Designing a nanobody against an Acinetobacter signal peptide-containing protein

The target is a signal peptide-containing protein from Acinetobacter, or possibly one domain of it: MKSFLISGAFALSLFSTLANAEYYKVYIKRDDSNIYMDTQAKLIIKTKYCYEYIYGEEAILIYDKYSYSNQLIFKNGEKCDVDWIAVIQ

The starting nanobody, numbered sequentially along its chain: QWQLVESGGGLVQAGGSLRLSCTASGFTSGILVTGWYRQTAGNEREWVAFIFRGGGTVYADSVEGRFTISRDNAKNTVYLQMNSLKPEDTAVYYCAALRRRPGILGRFDYWGQGTPVTVSS

Predicted complex (target, then binder):
């Protein structure tokens, strides 16, 4: 199991010291410049300087409401910083 | 200060078409996403279509291929062209906008009054 990529997420439940990062599996399509949307999870994810093209594939969203280090991590290992997210209903 | 004003709703026969309009009045700087929700009786609002600042569009599965969202920036207006309407499209349609905010969590803060659409058999 390649848990070392996300294994920190499981250990993070043990260390909620200064950051409360959450790890979400998302299925996203790129809908505009720096815009990725998961219509199933009802999320819009705005990134910074992100050029990854994806058409309904799995990715990992690292989200902390109080942090500026949020990231979107793609299957190819590329990472993009997250600018903001929005929940749609 | 900010207002979204919807128009174009009404009664139409199944298979027919309607075009909804959503005109923003006031200062519109900072709008990132504009789009449409709808609400049927006894249910929560559900999203229908969004248009992003860069021009990209996205549709709910139930309307893709039948509805088209578009924007006229000169008029500060977003349109929803609804073709091949079905009775299940009957709802109150709301225009909504997401504005840039400090912090990481955005939300749709601006809503129109709603425009009723009834599709009869």
């Amino acid at each position: 199991m390649k848990s070392f990529l996300i294994s920190g997420a499981f250990a993070l439940s043990l260390f909620s010291t200064l950051a409360n990062a959450e790890y979400y599996k998302v299925y996203i399509k790129r809908d505009d410049s720096n815009i990725y949307m998961d219509t199933q999870a009802k999320l819009i994810i705005k990134t910074k300087y992100c050029y990854e093209y994806i058409y309904g594939e799995e990715a990992i969203l690292i989200y902390d409401k109080y942090s500026y280090s949020n990231q979107l991590i793609f299957k190819n290992g590329e990472k993009c910083d997250v600018d903001w997210i929005a929940v749609i209903q | 200060q900010w207002q979204l004003v919807e128009s174009g709703g009404g009664l139409v026969q199944a298979g027919g078409s309607l075009r909804l309009s959503c005109t923003a009045s006031g200062f519109t700087s900072g709008i990132l996403v504009t789009g449409w929700y709808r609400q049927t009786a006894g249910n929560e609002r559900e999203w229908v279509a969004f248009i992003f600042r860069g021009g990209g569009t996205v549709y709910a599965d139930s309307v893709e291929g039948r509805f088209t969202i578009s924007r006229d920036n000169a008029k500060n207006t977003v349109y929803l062209q609804m073709n091949s309407l079905k009775p299940e499209d009957t709802a109150v349609y709301y225009c909504a906008a997401l504005r840039r905010r400090p912090g990481i969590l955005g939300r749709f803060d601006y809503w129109g009054q709603g425009t009723p659409v009834t599709v009869s058999s």

Every structure here is a computed model, and every binding outcome is a prediction from those models, not a measurement.

1. What do L32W and I104D do for the nanobody? Its Leu32 rests on the target's Trp84, while Ile104, in CDR3, touches target Tyr63, Lys65, Asn70 and Trp84 and pairs backbones with Ile85. Predicted binding is reduced. No reliable pose emerges, so any reason is an inference, but burying aspartate's charge may be costly.

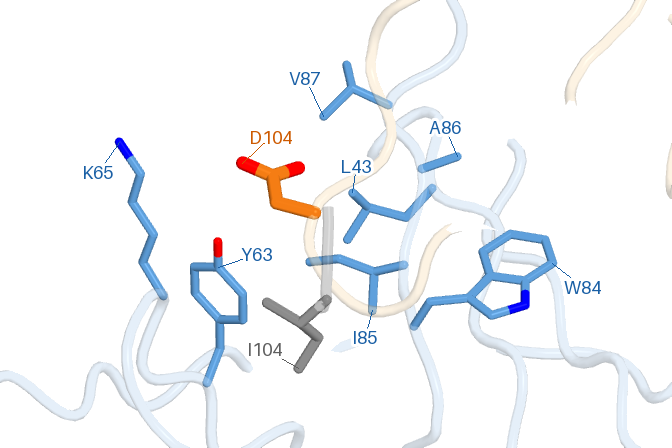
I104D laid onto the earlier pose near target Tyr63, Lys65 and Trp84, with the old side chain gray, the new one orange and target residues blue. Throughout, dashed lines are the polar contacts of just the one model drawn; a bond that most other predictions lack is treated as absent in the text.

2. How about V33W with F52D? The binder's Val33 only grazes target Trp84, whereas its Phe52, in CDR2, lies across target Asp31, Asp32, Ile35 and Ile44. This variant underperforms the start in silico. Its placement is uncertain, but Asp52 would plausibly lose hydrophobic contact and repel the target's two aspartates.

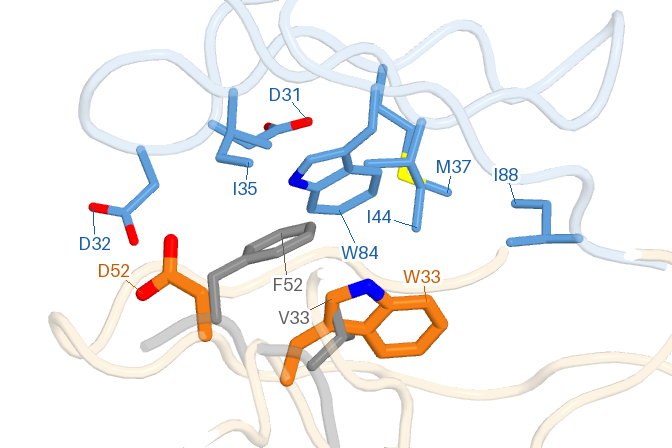
F52D and V33W laid onto the earlier pose, with target Asp31, Asp32, Ile35 and Trp84.

3. What happens with F52W and G103L? The first enlarges the ring facing target Ile35 and Ile44, and the second replaces a glycine that skims target Asp83 and Trp84. Predicted affinity is lower. The model settles on no clear arrangement, and either larger side chain might be hard to fit.

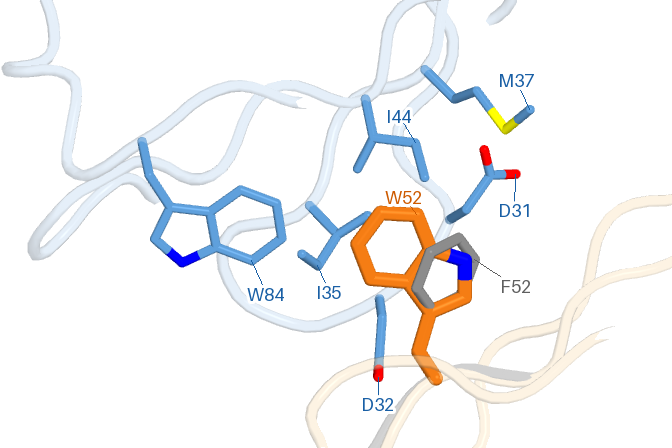
F52W overlaid on the earlier pose beside target Asp31, Asp32, Ile35 and Ile44.

4. How do two new rings, V33Y and I104F, fare? The binder's Val33 sits at the edge of target Trp84, and its Ile104 nestles among target Tyr63, Lys65 and Asn70. The result is a poorer predicted binder. It has no dependable pose, though the space around position 104 may be too tight for a ring.

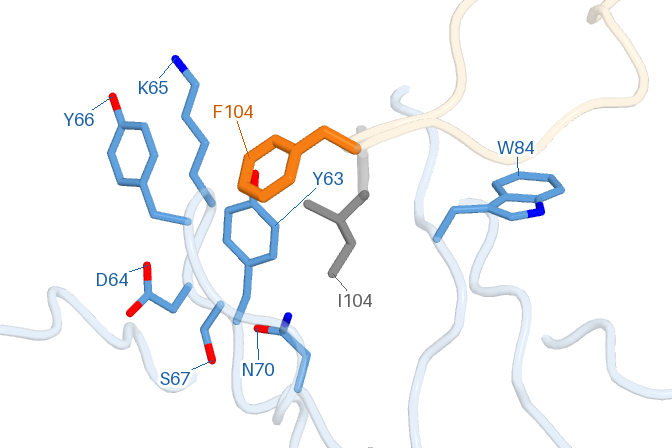
I104F placed on the earlier pose among target Tyr63, Lys65, Asn70 and Trp84.

5. What follows from V33D and G106F? The binder's Val33 lightly brushes target Trp84, and its Gly106, in CDR3, forms a backbone hydrogen bond with target Ile85. By the model, this variant is less likely to bind. Without a trustworthy complex, contacts cannot tell us whether the charge or the ring is responsible.

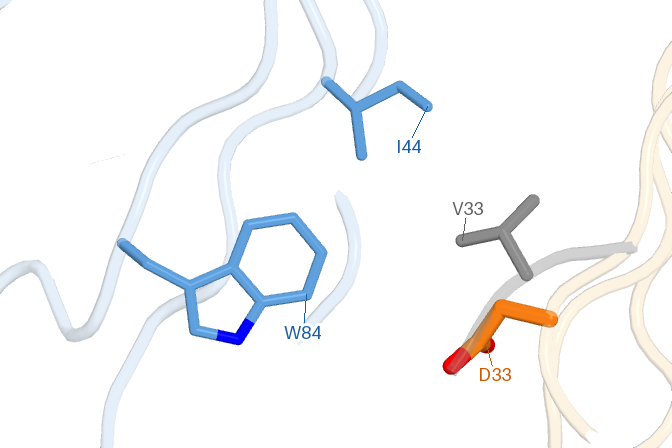
V33D laid onto the earlier pose, with target Ile44 and Trp84.

6. What about V58T and P102R? In CDR2, Val58 leans on target Asp31 and Met37, while CDR3's Pro102 makes no lasting contact. Predicted binding is improved, and this becomes the working design. Thr58 keeps the Met37 contact, and Arg102 finds no steady partner. The contacts do not explain the gain, though a hydroxyl may suit the polar surroundings of target Asp31.

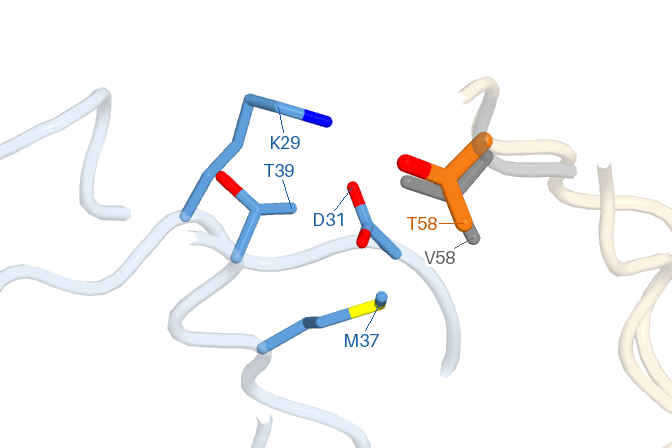
V58T with target Lys29, Asp31, Met37 and Thr39.

7. How does the working design respond to G56D and T58A? Its Gly56 just reaches target Asp31 and Asp32, and its Thr58 rests on target Met37. Predicted affinity is far lower. The pose is unresolved, but an added acid could repel those aspartates, and alanine offers Met37 less surface.

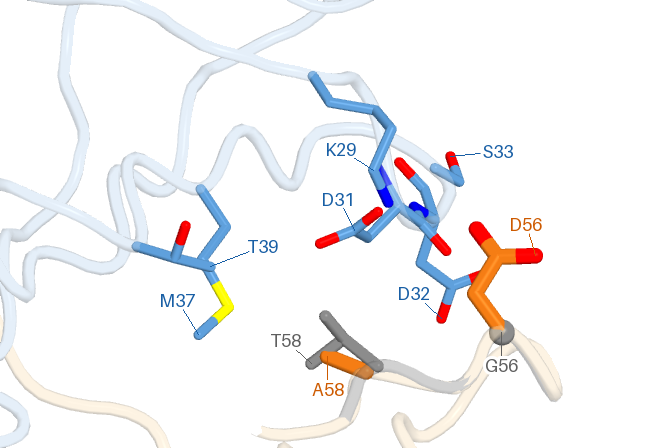
G56D and T58A overlaid on the earlier pose near target Asp31, Asp32 and Met37.

8. What do G56S and L105Y bring? The binder's Gly56 borders the same target aspartates, and its Leu105 lies against target Ile85. The variant underperforms the working design in silico. With no firm pose to inspect, crowding by either the serine or the tyrosine is only a possibility.

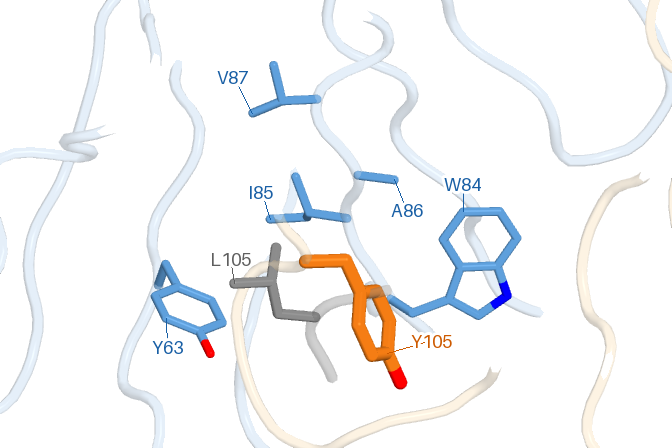
L105Y with target Tyr63, Trp84, Ile85 and Val87.

9. What is the effect of G54P with L98V? The backbone of the binder's Gly54 hydrogen-bonds to target Asp32, and Leu98, in CDR3, covers target Trp84 and Ala86. Predicted binding is sharply reduced, and no convincing complex forms. Proline lacks a backbone NH and may distort the CDR2 turn, while valine may fall short of Trp84.

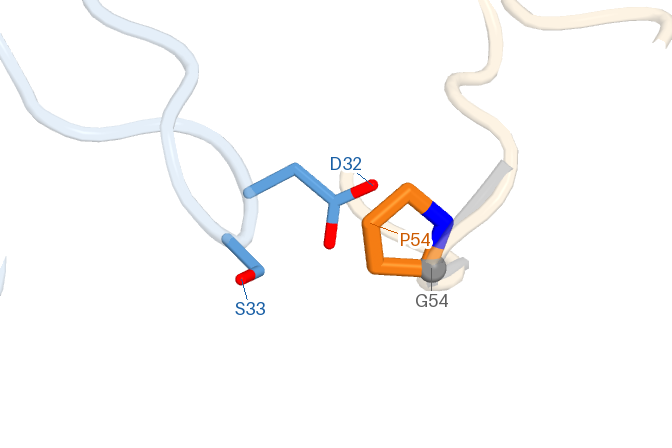
G54P placed on the earlier pose next to target Asp32 and Ser33.

10. And if L98V is paired with G56L? This shortens the side chain on target Trp84 and Ala86 and adds one at the fringe of target Asp31 and Asp32. The variant is a much poorer predicted binder, with no settled pose. The shared L98V is a suspect, but neither pairing isolates it.

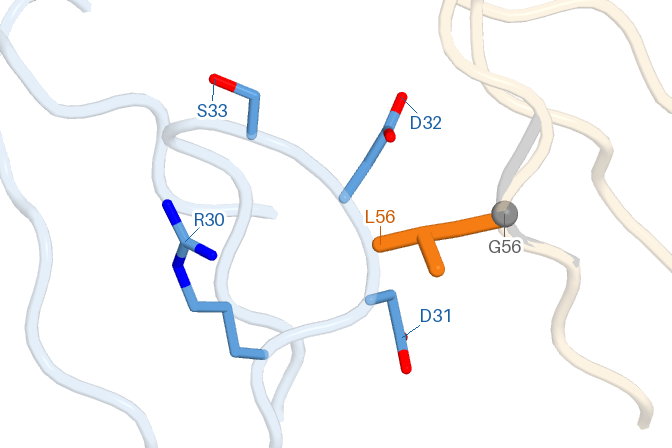
G56L laid onto the earlier pose by target Arg30, Asp31, Asp32 and Ser33.

11. What do two added hydroxyls, F50Y and F108Y, do? The binder's Phe50 contacts target Met37, Ile44 and Ile88, and its Phe108 also meets Ile44. By the model, binding becomes far less likely. The geometry is uncertain, but this greasy patch may leave a buried hydroxyl without a hydrogen-bond partner.

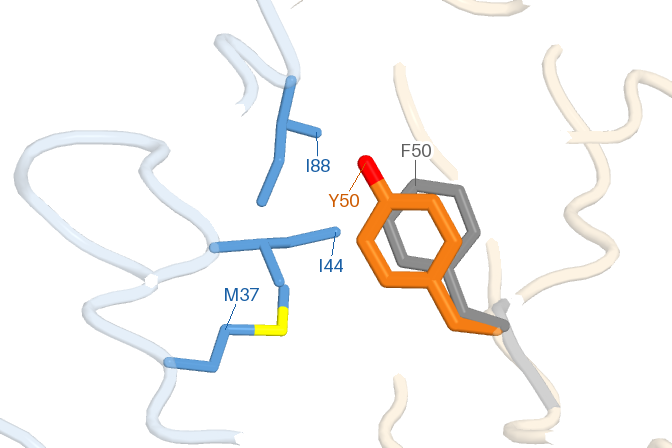
F50Y overlaid on the earlier pose against target Met37, Ile44 and Ile88.

12. How do R100Y and G106E play out in CDR3? Arg100 forms a salt bridge with target Asp83, and Gly106 pairs with the backbone of target Ile85. Predicted affinity is much lower. No pose is reliable, but tyrosine cannot keep the salt bridge, and glutamate probably brings charge against a largely nonpolar stretch of strand.

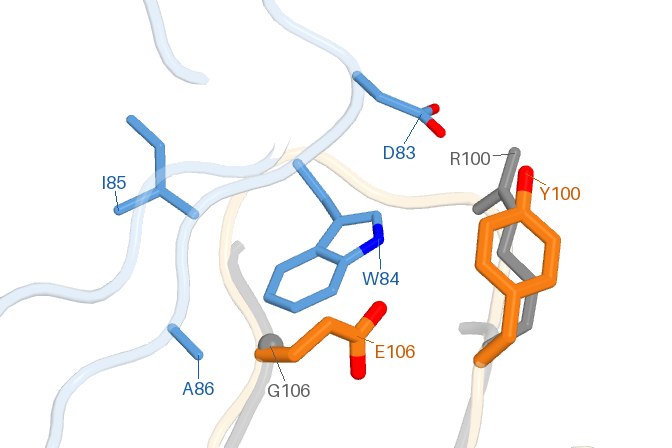
G106E and R100Y with target Asp83, Trp84, Ile85 and Ala86.

13. What comes of the smaller side chains in F50L and I104V? The binder's Phe50 touches target Met37, Ile44 and Ile88, and its Ile104 touches target Tyr63, Lys65, Asn70 and Trp84. Predicted binding is essentially unchanged, and the working design stays. Leu50 retains Met37 and Ile88, Val104 retains Tyr63 and the backbone bond to target Ile85, and the binder's Phe108 shifts from Ile44 to Ile88. Both sites seem to tolerate smaller nonpolar residues.

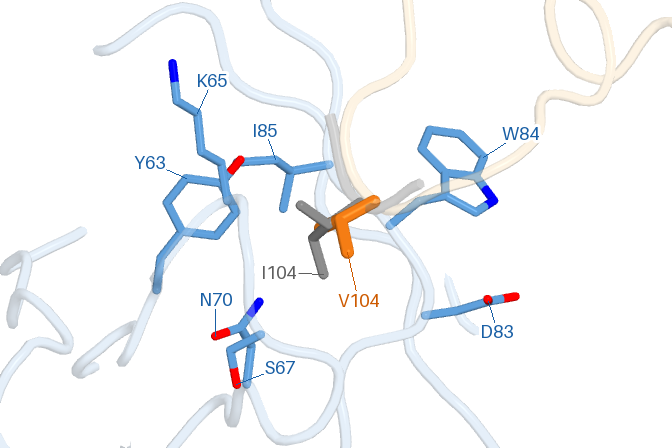
I104V among target Tyr63, Lys65, Asn70, Trp84 and Ile85.

14. Where do G56K and I104Y lead? The binder's Gly56 skirts target Asp31 and Asp32, and its Ile104 sits between target Trp84 and the Tyr63 loop. This variant underperforms badly in silico and lacks a clear pose. Lysine might seem to suit the aspartates, but space could matter more at both positions.

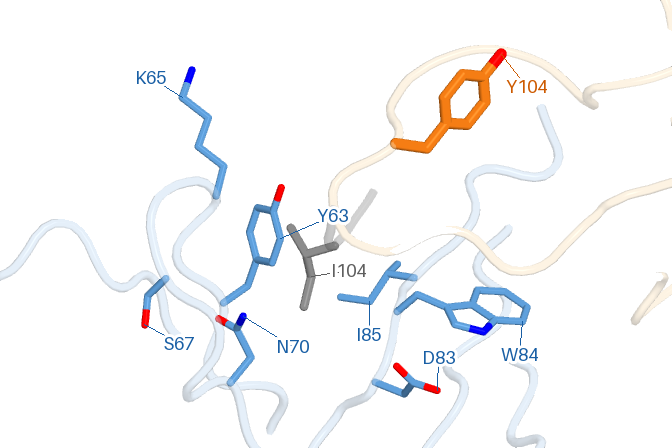
I104Y placed on the earlier pose near target Tyr63, Lys65, Asn70 and Trp84.

15. What about F50R with G106M? The binder's Phe50 sits on target Met37, Ile44 and Ile88, and its Gly106 holds target Ile85 through the backbone. Predicted binding is greatly reduced. The model cannot place the nanobody with confidence. Arginine's charge on a hydrophobic patch is a plausible cause, though methionine may contribute.

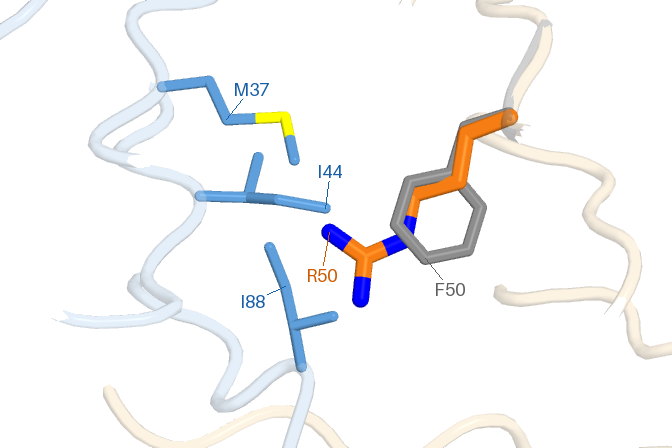
F50R laid onto the earlier pose, facing target Met37, Ile44 and Ile88.

16. How does the pair L98Q and F108A compare? The binder's Leu98 lies on target Trp84 and Ala86, and its Phe108 on target Ile44. This is a far poorer predicted binder. Its pose is undetermined, but both changes remove nonpolar surface that probably helps seat CDR3.

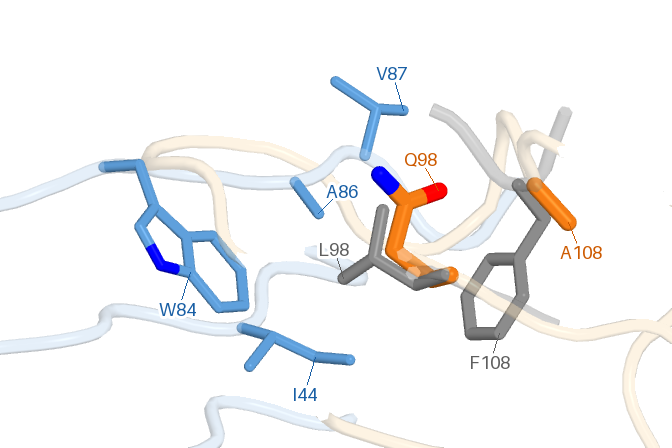
L98Q and F108A overlaid on the earlier pose, with target Ile44, Trp84 and Ala86.

17. What happens with R100K and I104N? The binder's Arg100 bridges to target Asp83, and its Ile104 contacts target Tyr63, Lys65, Asn70 and Trp84. Predicted affinity is higher, and both changes join the working design. Lys100 has no steady contact here. Asn104 still touches Tyr63 and Lys65 and pairs with target Ile85, and it adds hydrogen bonds to Tyr63 and the backbone of target Asp64, Lys65 and Ser67. A compact, neutral amide plausibly satisfies this loop, although the two changes are not tested apart.

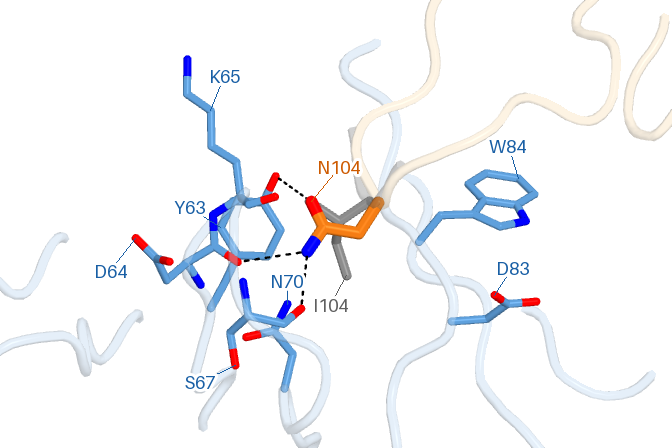
I104N with target Tyr63, Asp64, Lys65 and Ser67.

18. What do R53Q and G106L do? The binder's Arg53 only brushes target Asp32, and its Gly106 makes the backbone bond to target Ile85. The variant far outperforms the working design in silico, and both changes are kept. Gln53 remains marginal, while Leu106 rests on target Trp84 and pairs backbones with both Ile85 and Val87. Elsewhere, the binder's Thr58 gains a hydrogen bond to target Asp31, and its Leu98 regains target Ala86. Leucine's branched shape may fit where phenylalanine, glutamate and methionine might not, but each comes with a second change, so the credit is uncertain.

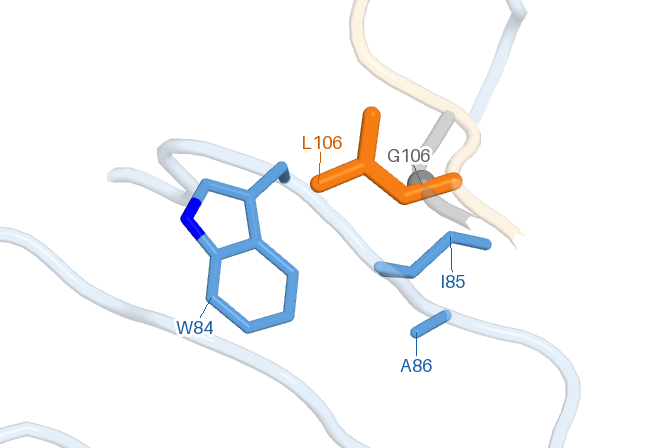
G106L beside target Trp84, Ile85 and Ala86.

The top-ranked variant carries R53Q, V58T, R100K, P102R, I104N and G106L, and is a far better predicted binder than the start, with a confidently modelled interface: QWQLVESGGGLVQAGGSLRLSCTASGFTSGILVTGWYRQTAGNEREWVAFIFQGGGTTYADSVEGRFTISRDNAKNTVYLQMNSLKPEDTAVYYCAALRKRRGNLLRFDYWGQGTPVTVSS

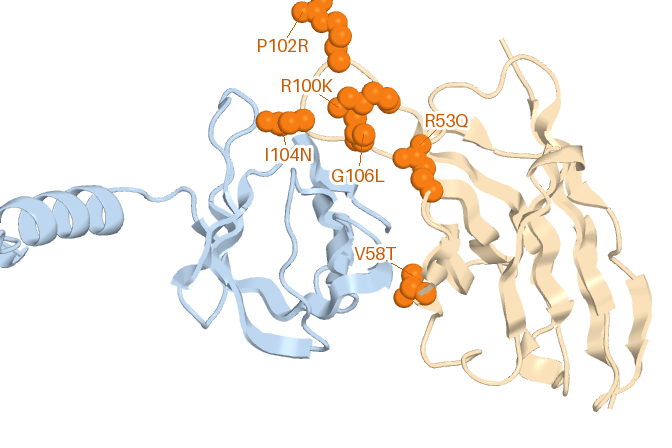
The whole final complex, with the target pale blue, the binder pale orange and side chains that differ from the start as orange spheres.

So what does this target want from a binder? The predictions favor a CDR3 that pairs its backbone with target Ile85 and Val87 and lines that strand with leucines. In the final model, the binder's Leu98 and Leu106, joined by Leu32 from CDR1, gather on target Trp84, while its Leu105 covers Ile85. At binder position 104, they favor asparagine, which hydrogen-bonds into the target's Tyr63 loop. A positive residue at 100 can reach target Asp83, as Lys100 does in the final complex.

On the target's Met37, Ile44 and Ile88 patch, the models favor hydrophobic side chains, supplied by the binder's Trp47, Phe50, Phe52 and Phe108, with its Tyr37 also holding Ile88. Nearby, binder Gly54 and Gly56 offer their backbones to target Asp32, and binder Thr58 hydrogen-bonds to target Lys29 and Asp31.

Because the changes come in pairs, the cautions are tentative. The predictions favor avoiding rings or an acid at binder position 104, charge at 50, 52 or 106, added hydroxyls at 50 and 108, a shorter or polar residue at 98, and replacement of the glycines at 54 and 56.